The target is the lysozyme inhibitor LprI N-terminal domain-containing protein from Cupriavidus sp. USMAA2-4.

Target sequence: MVKVEDQSGRPGVKSKDFTETVEGIDADKNGIRDDIQVYIEETYKSLPQRAGMLQYTRAAENFMLRAKTLDELKEYWPAYAKSADCLKSLFGDGWVKEAGEIQAQMMNTPPRIEAYIETRRMSKNNIWRLYSGDKPCE

Starting minibinder: LFLIMPLSEILKLLKKSKDPSIRSFFAKLDVEEFKKAIKDPEFRKIASESIEKEGYTAMFLKKGDDISVALFPNDQ

A model of the two together, with the target as the first chain:
Amino acid sequence: MVKVEDQSGRPGVKSKDFTETVEGIDADKNGIRDDIQVYIEETYKSLPQRAGMLQYTRAAENFMLRAKTLDELKEYWPAYAKSADCLKSLFGDGWVKEAGEIQAQMMNTPPRIEAYIETRRMSKNNIWRLYSGDKPCE
Amino acid sequence: LFLIMPLSEILKLLKKSKDPSIRSFFAKLDVEEFKKAIKDPEFRKIASESIEKEGYTAMFLKKGDDISVALFPNDQ
């Protein structure tokens, strides 16, 4: 007899964009894949939390996926570091889990995973300055 | 997906490595010596390569004089 087991838990919001480009579908050209933006708006009830996750996603798309050179990584880093501090201020210790859910959706196709492997390779052996201001959320 | 860890935890990881060359290289360092050594690019490269053999890519982070490490699992 085949074992059938339903995955219990909250309804999953699933990535819908499996297009071939790293950028995916971004109709508004706001730097955020449309399917991830829908996920954020459906998942986070708090308007500050939604805004922070949008800020994080835009910065993470640039830093983790779109940067093609170390100079571009360095250019994108300040916004990414700032956005991480914004999430920490909004979610507390839970911010890593929330960022991880976004990253999992960002890296949902082989080209996107390959882009991230390359940006992580480019970021090695450097020291990256964390955000030091007091107003990280835009 | 990553974890941010203080240098003390990174040093413990390296001292408990299954690779005897890694254990030997880091065996006599304390946290303050490790912190100073990480500022040297050549030592940082050795530390990064050692951490990679433990299964992680390291990203060194700085705030003022404090250094911490974001660890990214290599199998993604």

All structures and binding outcomes here come from computation, not experiment.

## I38L and N74D

The binder's helical Ile38 grazes the target's Ile127, and its loop residue Asn74 grazes the target's Arg120. What happens to binding with I38L and N74D?

It probably deteriorates. Leu38 remains peripheral and Asp74 finds no lasting partner, so the contacts explain little. The start remains the working design, which changes only when a variant improves on it.

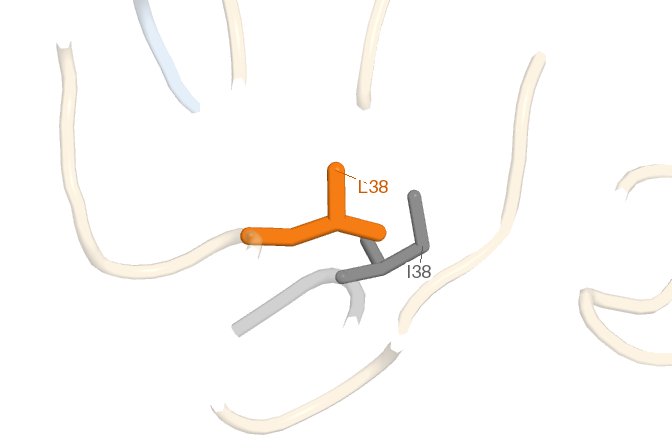
I38L, with no target residue near enough to draw; close-ups show old side chains gray, new ones orange and target residues blue. In every panel, a dashed line is a polar contact in that particular model; the text counts only contacts that most of the models share.

## K39L and K62M

The binder's helical Lys39 has no stable contact. Its Lys62, in strand 2, rests on target Ile127, forms backbone hydrogen bonds with Trp128 and Leu130, and lies near Arg129. Given K39L and K62M, is binding predicted to drop?

No, it is predicted to rise, and both mutations are kept. Leu39 skims Ile127, while Met62 retains the old contacts and adds packing against Arg129. Removing repulsion between positive charges plausibly helps, although binder Pro73 loses its backbone bond to Arg120.

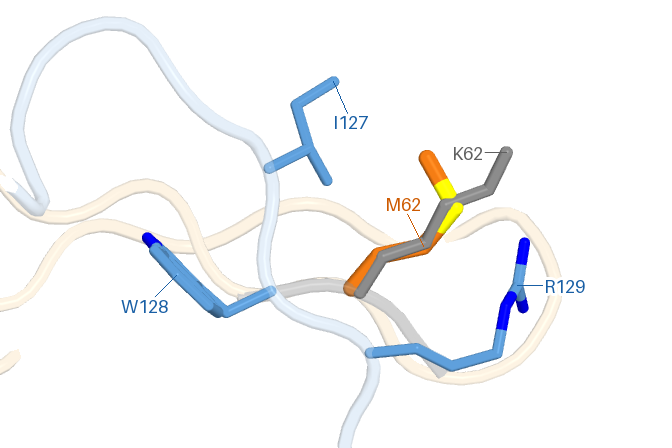
K62M beside target Ile127, Trp128 and Arg129.

## M59A and F72Y

Binder Met59, in strand 2, lies against target Trp77 and Trp128, while Phe72, in strand 3, brushes Tyr116 and Arg120. What is the net effect of M59A and F72Y?

A predicted loss. Tyr72 leans on Arg120, but Ala59 makes no lasting contact, probably being too short to reach the aromatic rings.

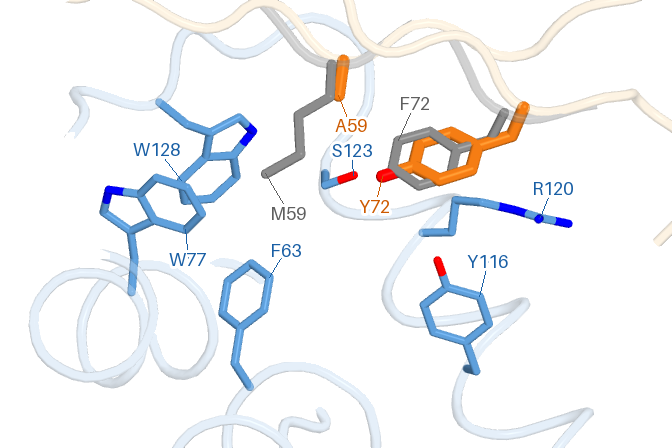
M59A and F72Y with target Phe63, Trp77, Tyr116, Arg120 and Trp128.

## L61F and K63H

Binder Leu61 and Lys63, both in strand 2, rest on target Leu130. How does binding respond to L61F and K63H?

It probably weakens. Both replacements still meet Leu130, and Phe61 also reaches Trp77 and Trp128. More contact need not mean a better fit.

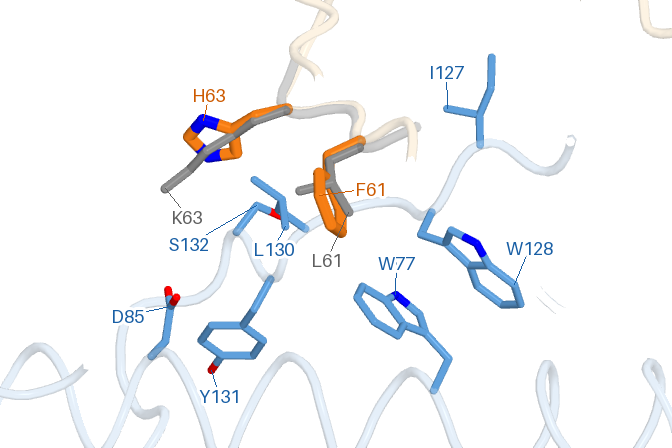
L61F and K63H near target Trp77, Trp128 and Leu130.

## R44T and S48N

In binder helix 4, Arg44 hydrogen-bonds to the backbone of target Asn125 and lies along Asn125 through Ile127. Ser48 also bonds to Asn125. Would R44T and S48N be expected to weaken binding?

Yes, sharply. Asn48 keeps a bond to Asn125, but Thr44 only presses against that residue. Losing arginine's reach and hydrogen bond is a likely cause, though Asn48 may contribute.

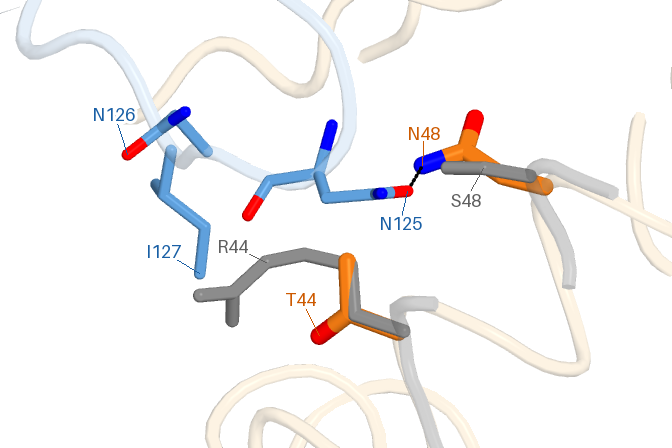
R44T and S48N beside target Asn125, Asn126 and Ile127.

## V31I and A58P

Neither Val31, in binder helix 3, nor Ala58, in strand 2, touches the target consistently. What is the net effect of V31I and A58P?

A predicted gain, and both join the working design. Ile31 stays off the interface, while Pro58 settles against target Lys124. Binder Glu52 now packs there too, Ser48 bonds to Lys124's backbone, and Gly64's backbone bonds to target Arg129. Proline's rigidity may help seat the strand.

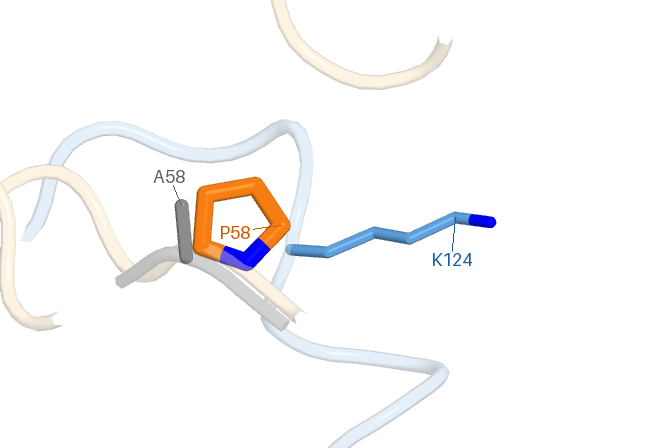
A58P beside target Lys124.

## P58A and M62K

Binder Pro58 contacts target Lys124, and Met62 lies against Ile127 and Arg129 while pairing with the target backbone. What happens when P58A and M62K restore the original residues?

Binding probably deteriorates. Ala58 only grazes Lys124, Lys62 returns a positive charge beside Arg129, and the recently gained Ser48 and Gly64 bonds disappear. Either reversal could be responsible.

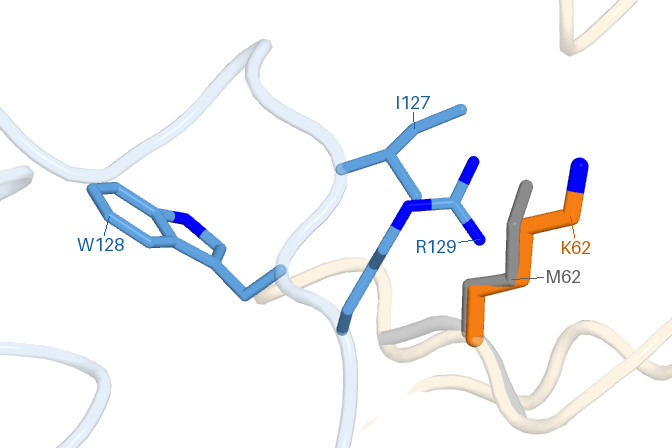
M62K with target Ile127, Trp128 and Arg129.

## S48N and P58L

Binder Ser48 bonds to target Asn125 and the Lys124 backbone, and Pro58 rests on Lys124. Assuming S48N and P58L, is binding predicted to drop?

Yes. Asn48 bonds only to Asn125, Leu58 hardly meets Lys124, and binder Glu52 loses its packing there, though Thr57 gains some. Compact side chains seem to fit this spot better.

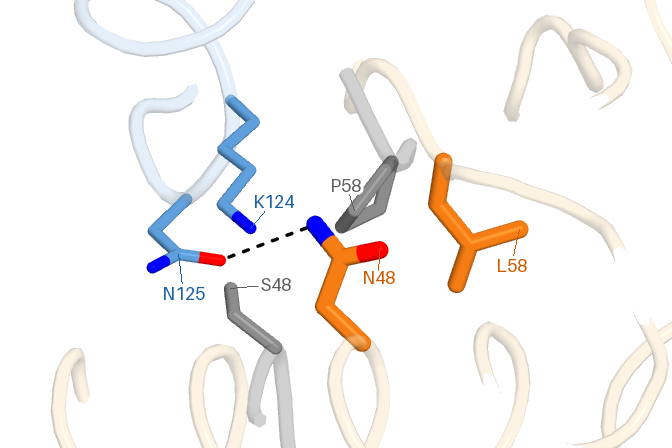
S48N and P58L near target Lys124 and Asn125.

## P58I and F60M

Binder Pro58 sits against target Lys124. Phe60, also in strand 2, covers Ile127 and pairs with Trp128's backbone. What is the net effect of P58I and F60M?

A large predicted loss. Ile58 skims Lys124, while Met60 keeps the same partners. Giving up two rigid rings may loosen the fit, but the contacts hardly explain so large a drop.

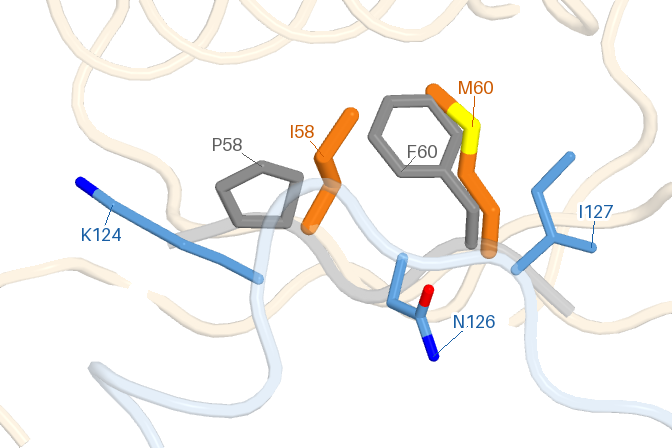
P58I and F60M with target Lys124, Asn126 and Ile127.

## L61G and K63Y

Binder Leu61 and Lys63 both lie against target Leu130. How does binding fare with L61G and K63Y?

It probably deteriorates badly. Tyr63 meets Leu130 and Ser132, but Gly61 leaves Leu130 and only brushes Ile127 and Trp128. Glycine likely sacrifices both hydrophobic packing and strand stability.

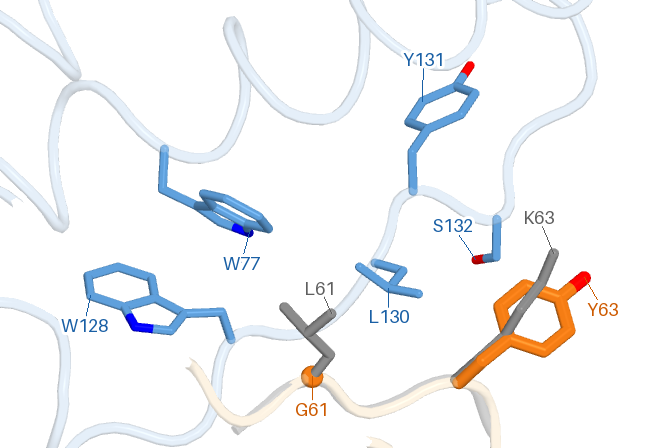
L61G and K63Y near target Trp128, Leu130 and Ser132.

## L61P and K63E

The same binder pair, Leu61 and Lys63, contacts target Leu130. With L61P and K63E, is binding predicted to drop?

Yes, steeply, and no reliable bound arrangement emerges. Proline in mid-strand may distort the pairing with the target, though the charge reversal could also matter.

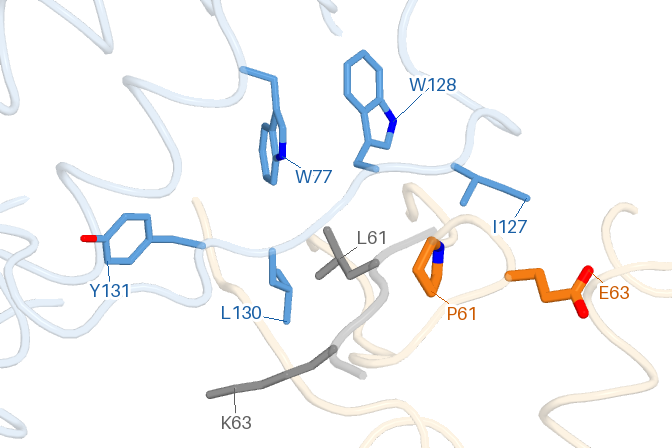
L61P and K63E with target Trp77, Trp128 and Leu130.

## L61F and F72L

Binder Leu61 meets target Leu130, and Phe72 rests on Arg120. What is the net effect of L61F and F72L?

A predicted loss. Leu72 keeps the Arg120 contact and Phe61 again adds Trp77 and Trp128. However, binder Pro58 and Ser48 lose their hold on target Lys124, suggesting that the bulkier ring shifts the binder.

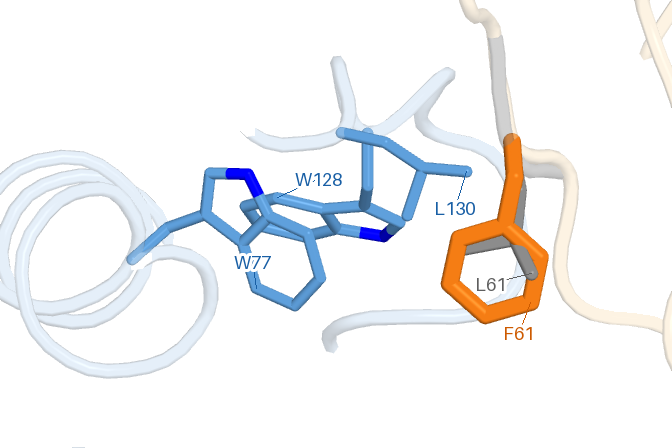
L61F beside target Trp77, Trp128 and Leu130.

## E52N and G64A

Glu52, in binder helix 4, packs against target Lys124 and forms a salt bridge with it. The backbone of binder loop residue Gly64 bonds to Arg129. What follows from E52N and G64A?

Binding probably weakens. Both replacements merely graze their partners, so the lost packing, salt bridge or hydrogen bond could each be to blame.

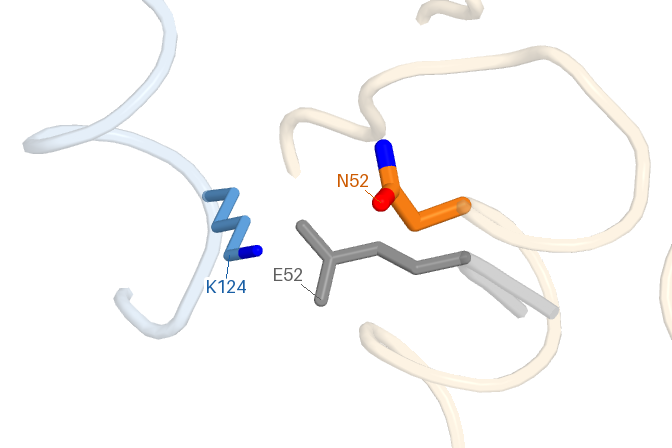
E52N beside target Lys124.

## P58A and M62P

Binder Pro58 touches target Lys124. Met62 contacts Ile127 and Arg129 and pairs with the backbone of Trp128 and Leu130. Are P58A and M62P predicted to reduce binding?

Yes, greatly, leaving no trustworthy model of the complex. Proline lacks a backbone amide hydrogen, so at position 62 it probably breaks the strand pairing.

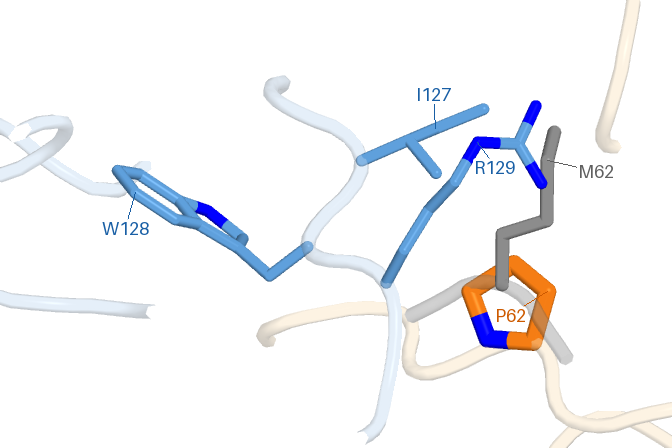
M62P with target Ile127, Trp128 and Arg129.

## F60Y and M62V

Binder Phe60 and Met62 share target Ile127 and pair with the target backbone, and Met62 also meets Arg129. What is the net effect of F60Y and M62V?

A predicted loss. Those contacts persist, but binder Ser48 loses its bond to Lys124 and Gly64 its bond to Arg129. The added hydroxyl or the shorter, branched valine may subtly alter the seating.

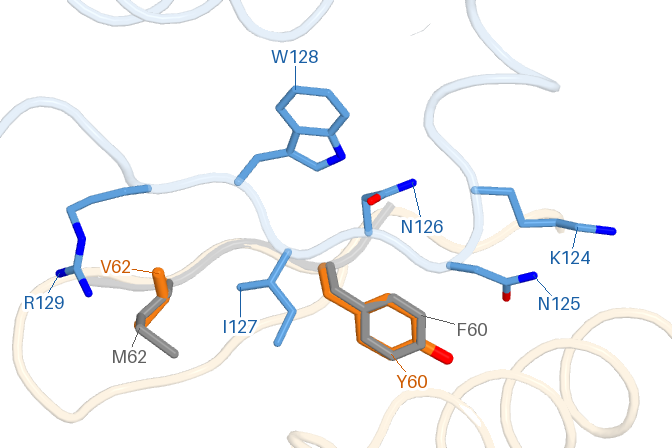
F60Y and M62V along target Lys124 through Arg129.

## L61I and F72L

Binder Leu61 rests on target Leu130, and Phe72 on Arg120. What happens to binding with L61I and F72L?

It probably stays level, so the working design stands. Ile61 keeps Leu130, Leu72 meets Tyr116 and Arg120, and the backbones of binder Thr57 and Ala70 bond to Arg120. Binder Lys63 nears target Lys88, a possible offsetting repulsion. Since Leu72 is tolerated here, Phe61 likely caused the earlier loss with F72L.

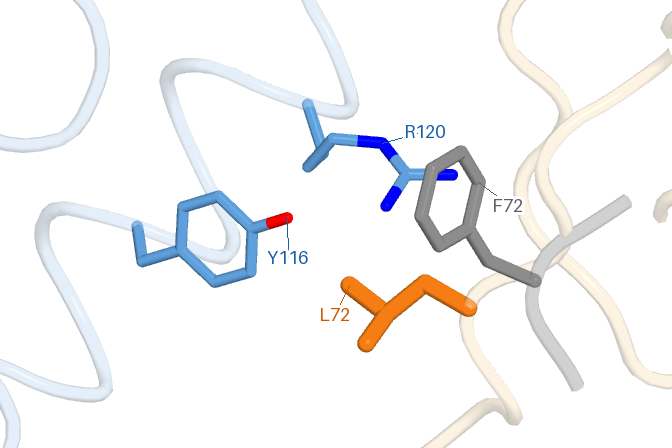
F72L beside target Tyr116 and Arg120.

## K45Q and F60L

Lys45, in binder helix 4, brushes target Asn125, while Phe60 covers Ile127 and pairs with Trp128. Assuming K45Q and F60L, is binding predicted to drop?

Yes. Gln45 makes fuller contact with Asn125 and Leu60 keeps the same partners, so the contacts offer no explanation. Phenylalanine may simply fit Ile127 better.

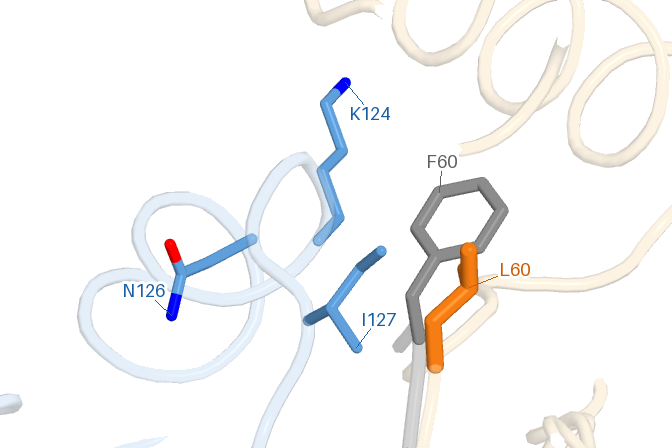
F60L near target Lys124, Asn126 and Ile127.

## L39R and E52L

Binder Leu39 skims target Ile127, and Glu52 has both packing and a salt bridge with Lys124. What is the net effect of L39R and E52L?

A predicted gain, and both are kept. Arg39 stays peripheral. Leu52 lies against Lys124, while binder Glu49 takes over the salt bridge. This plausibly gives the lysine separate partners for its hydrocarbon stem and charged tip.

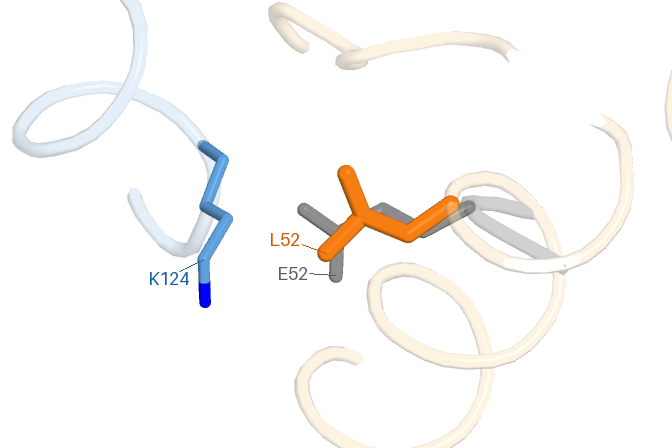
E52L beside target Lys124.

## K45F and P73E

Binder Lys45 now rests on target Asn125, and Pro73, in strand 3, grazes Arg120. What happens to binding with K45F and P73E?

It probably deteriorates. Phe45 hardly touches Asn125, perhaps suiting this polar spot poorly, and Glu73 forms no salt bridge with Arg120.

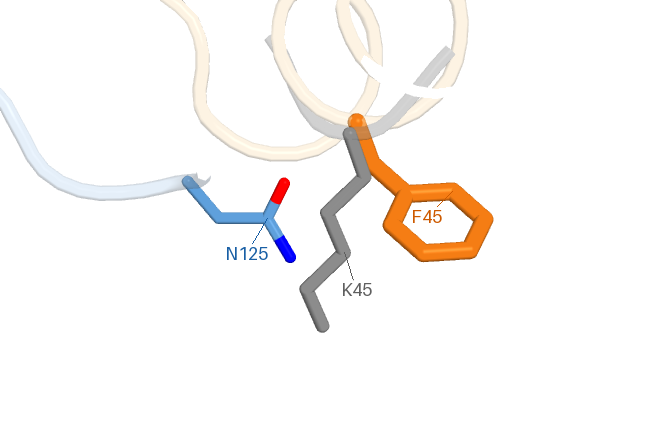
K45F beside target Asn125.

## What the predictions favor

The best design is the variant made with L39R and E52L. It differs from the start by V31I, K39R, E52L, A58P and K62M, and is predicted to bind far better, with a confidently modelled interface.

Final sequence: LFLIMPLSEILKLLKKSKDPSIRSFFAKLDIEEFKKAIRDPEFRKIASESILKEGYTPMFLMKGDDISVALFPNDQ

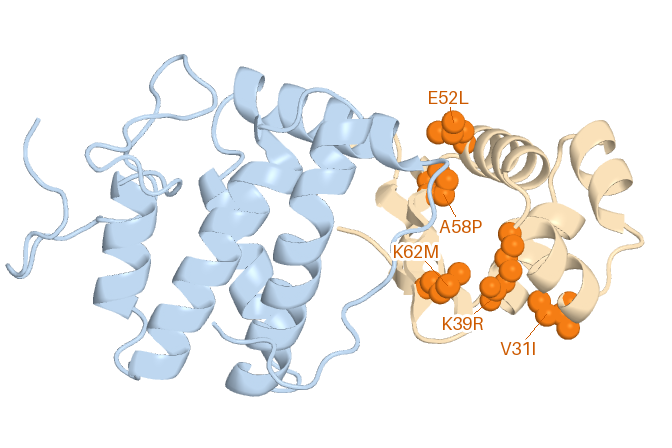
The final complex, with the target pale blue, the binder pale orange and side chains that differ from the start as orange spheres.

Because mutations came in pairs, individual preferences are inferences. The predictions favor a binder strand whose backbone pairs with target Trp128 and Leu130 through positions 60 and 62. Its side chains are mainly hydrophobic: Met59 against target Phe63, Trp77 and Trp128, Phe60 on Ile127, leucine or isoleucine at 61 on Leu130, and uncharged Met62 beside Arg129. Binder Lys63 and Gly64 extend this contact, and phenylalanine or leucine at 72 covers target Arg120.

Around target Lys124 and Asn125, they favor compact Pro58, hydrophobic Leu52, acidic Glu49, and the hydrogen bonds of small Ser48 and long Arg44. They disfavor proline at binder position 61 or 62, glycine or phenylalanine at 61, shortening Met59 or Arg44, replacing Pro58 or Phe60, and a positive charge at 62.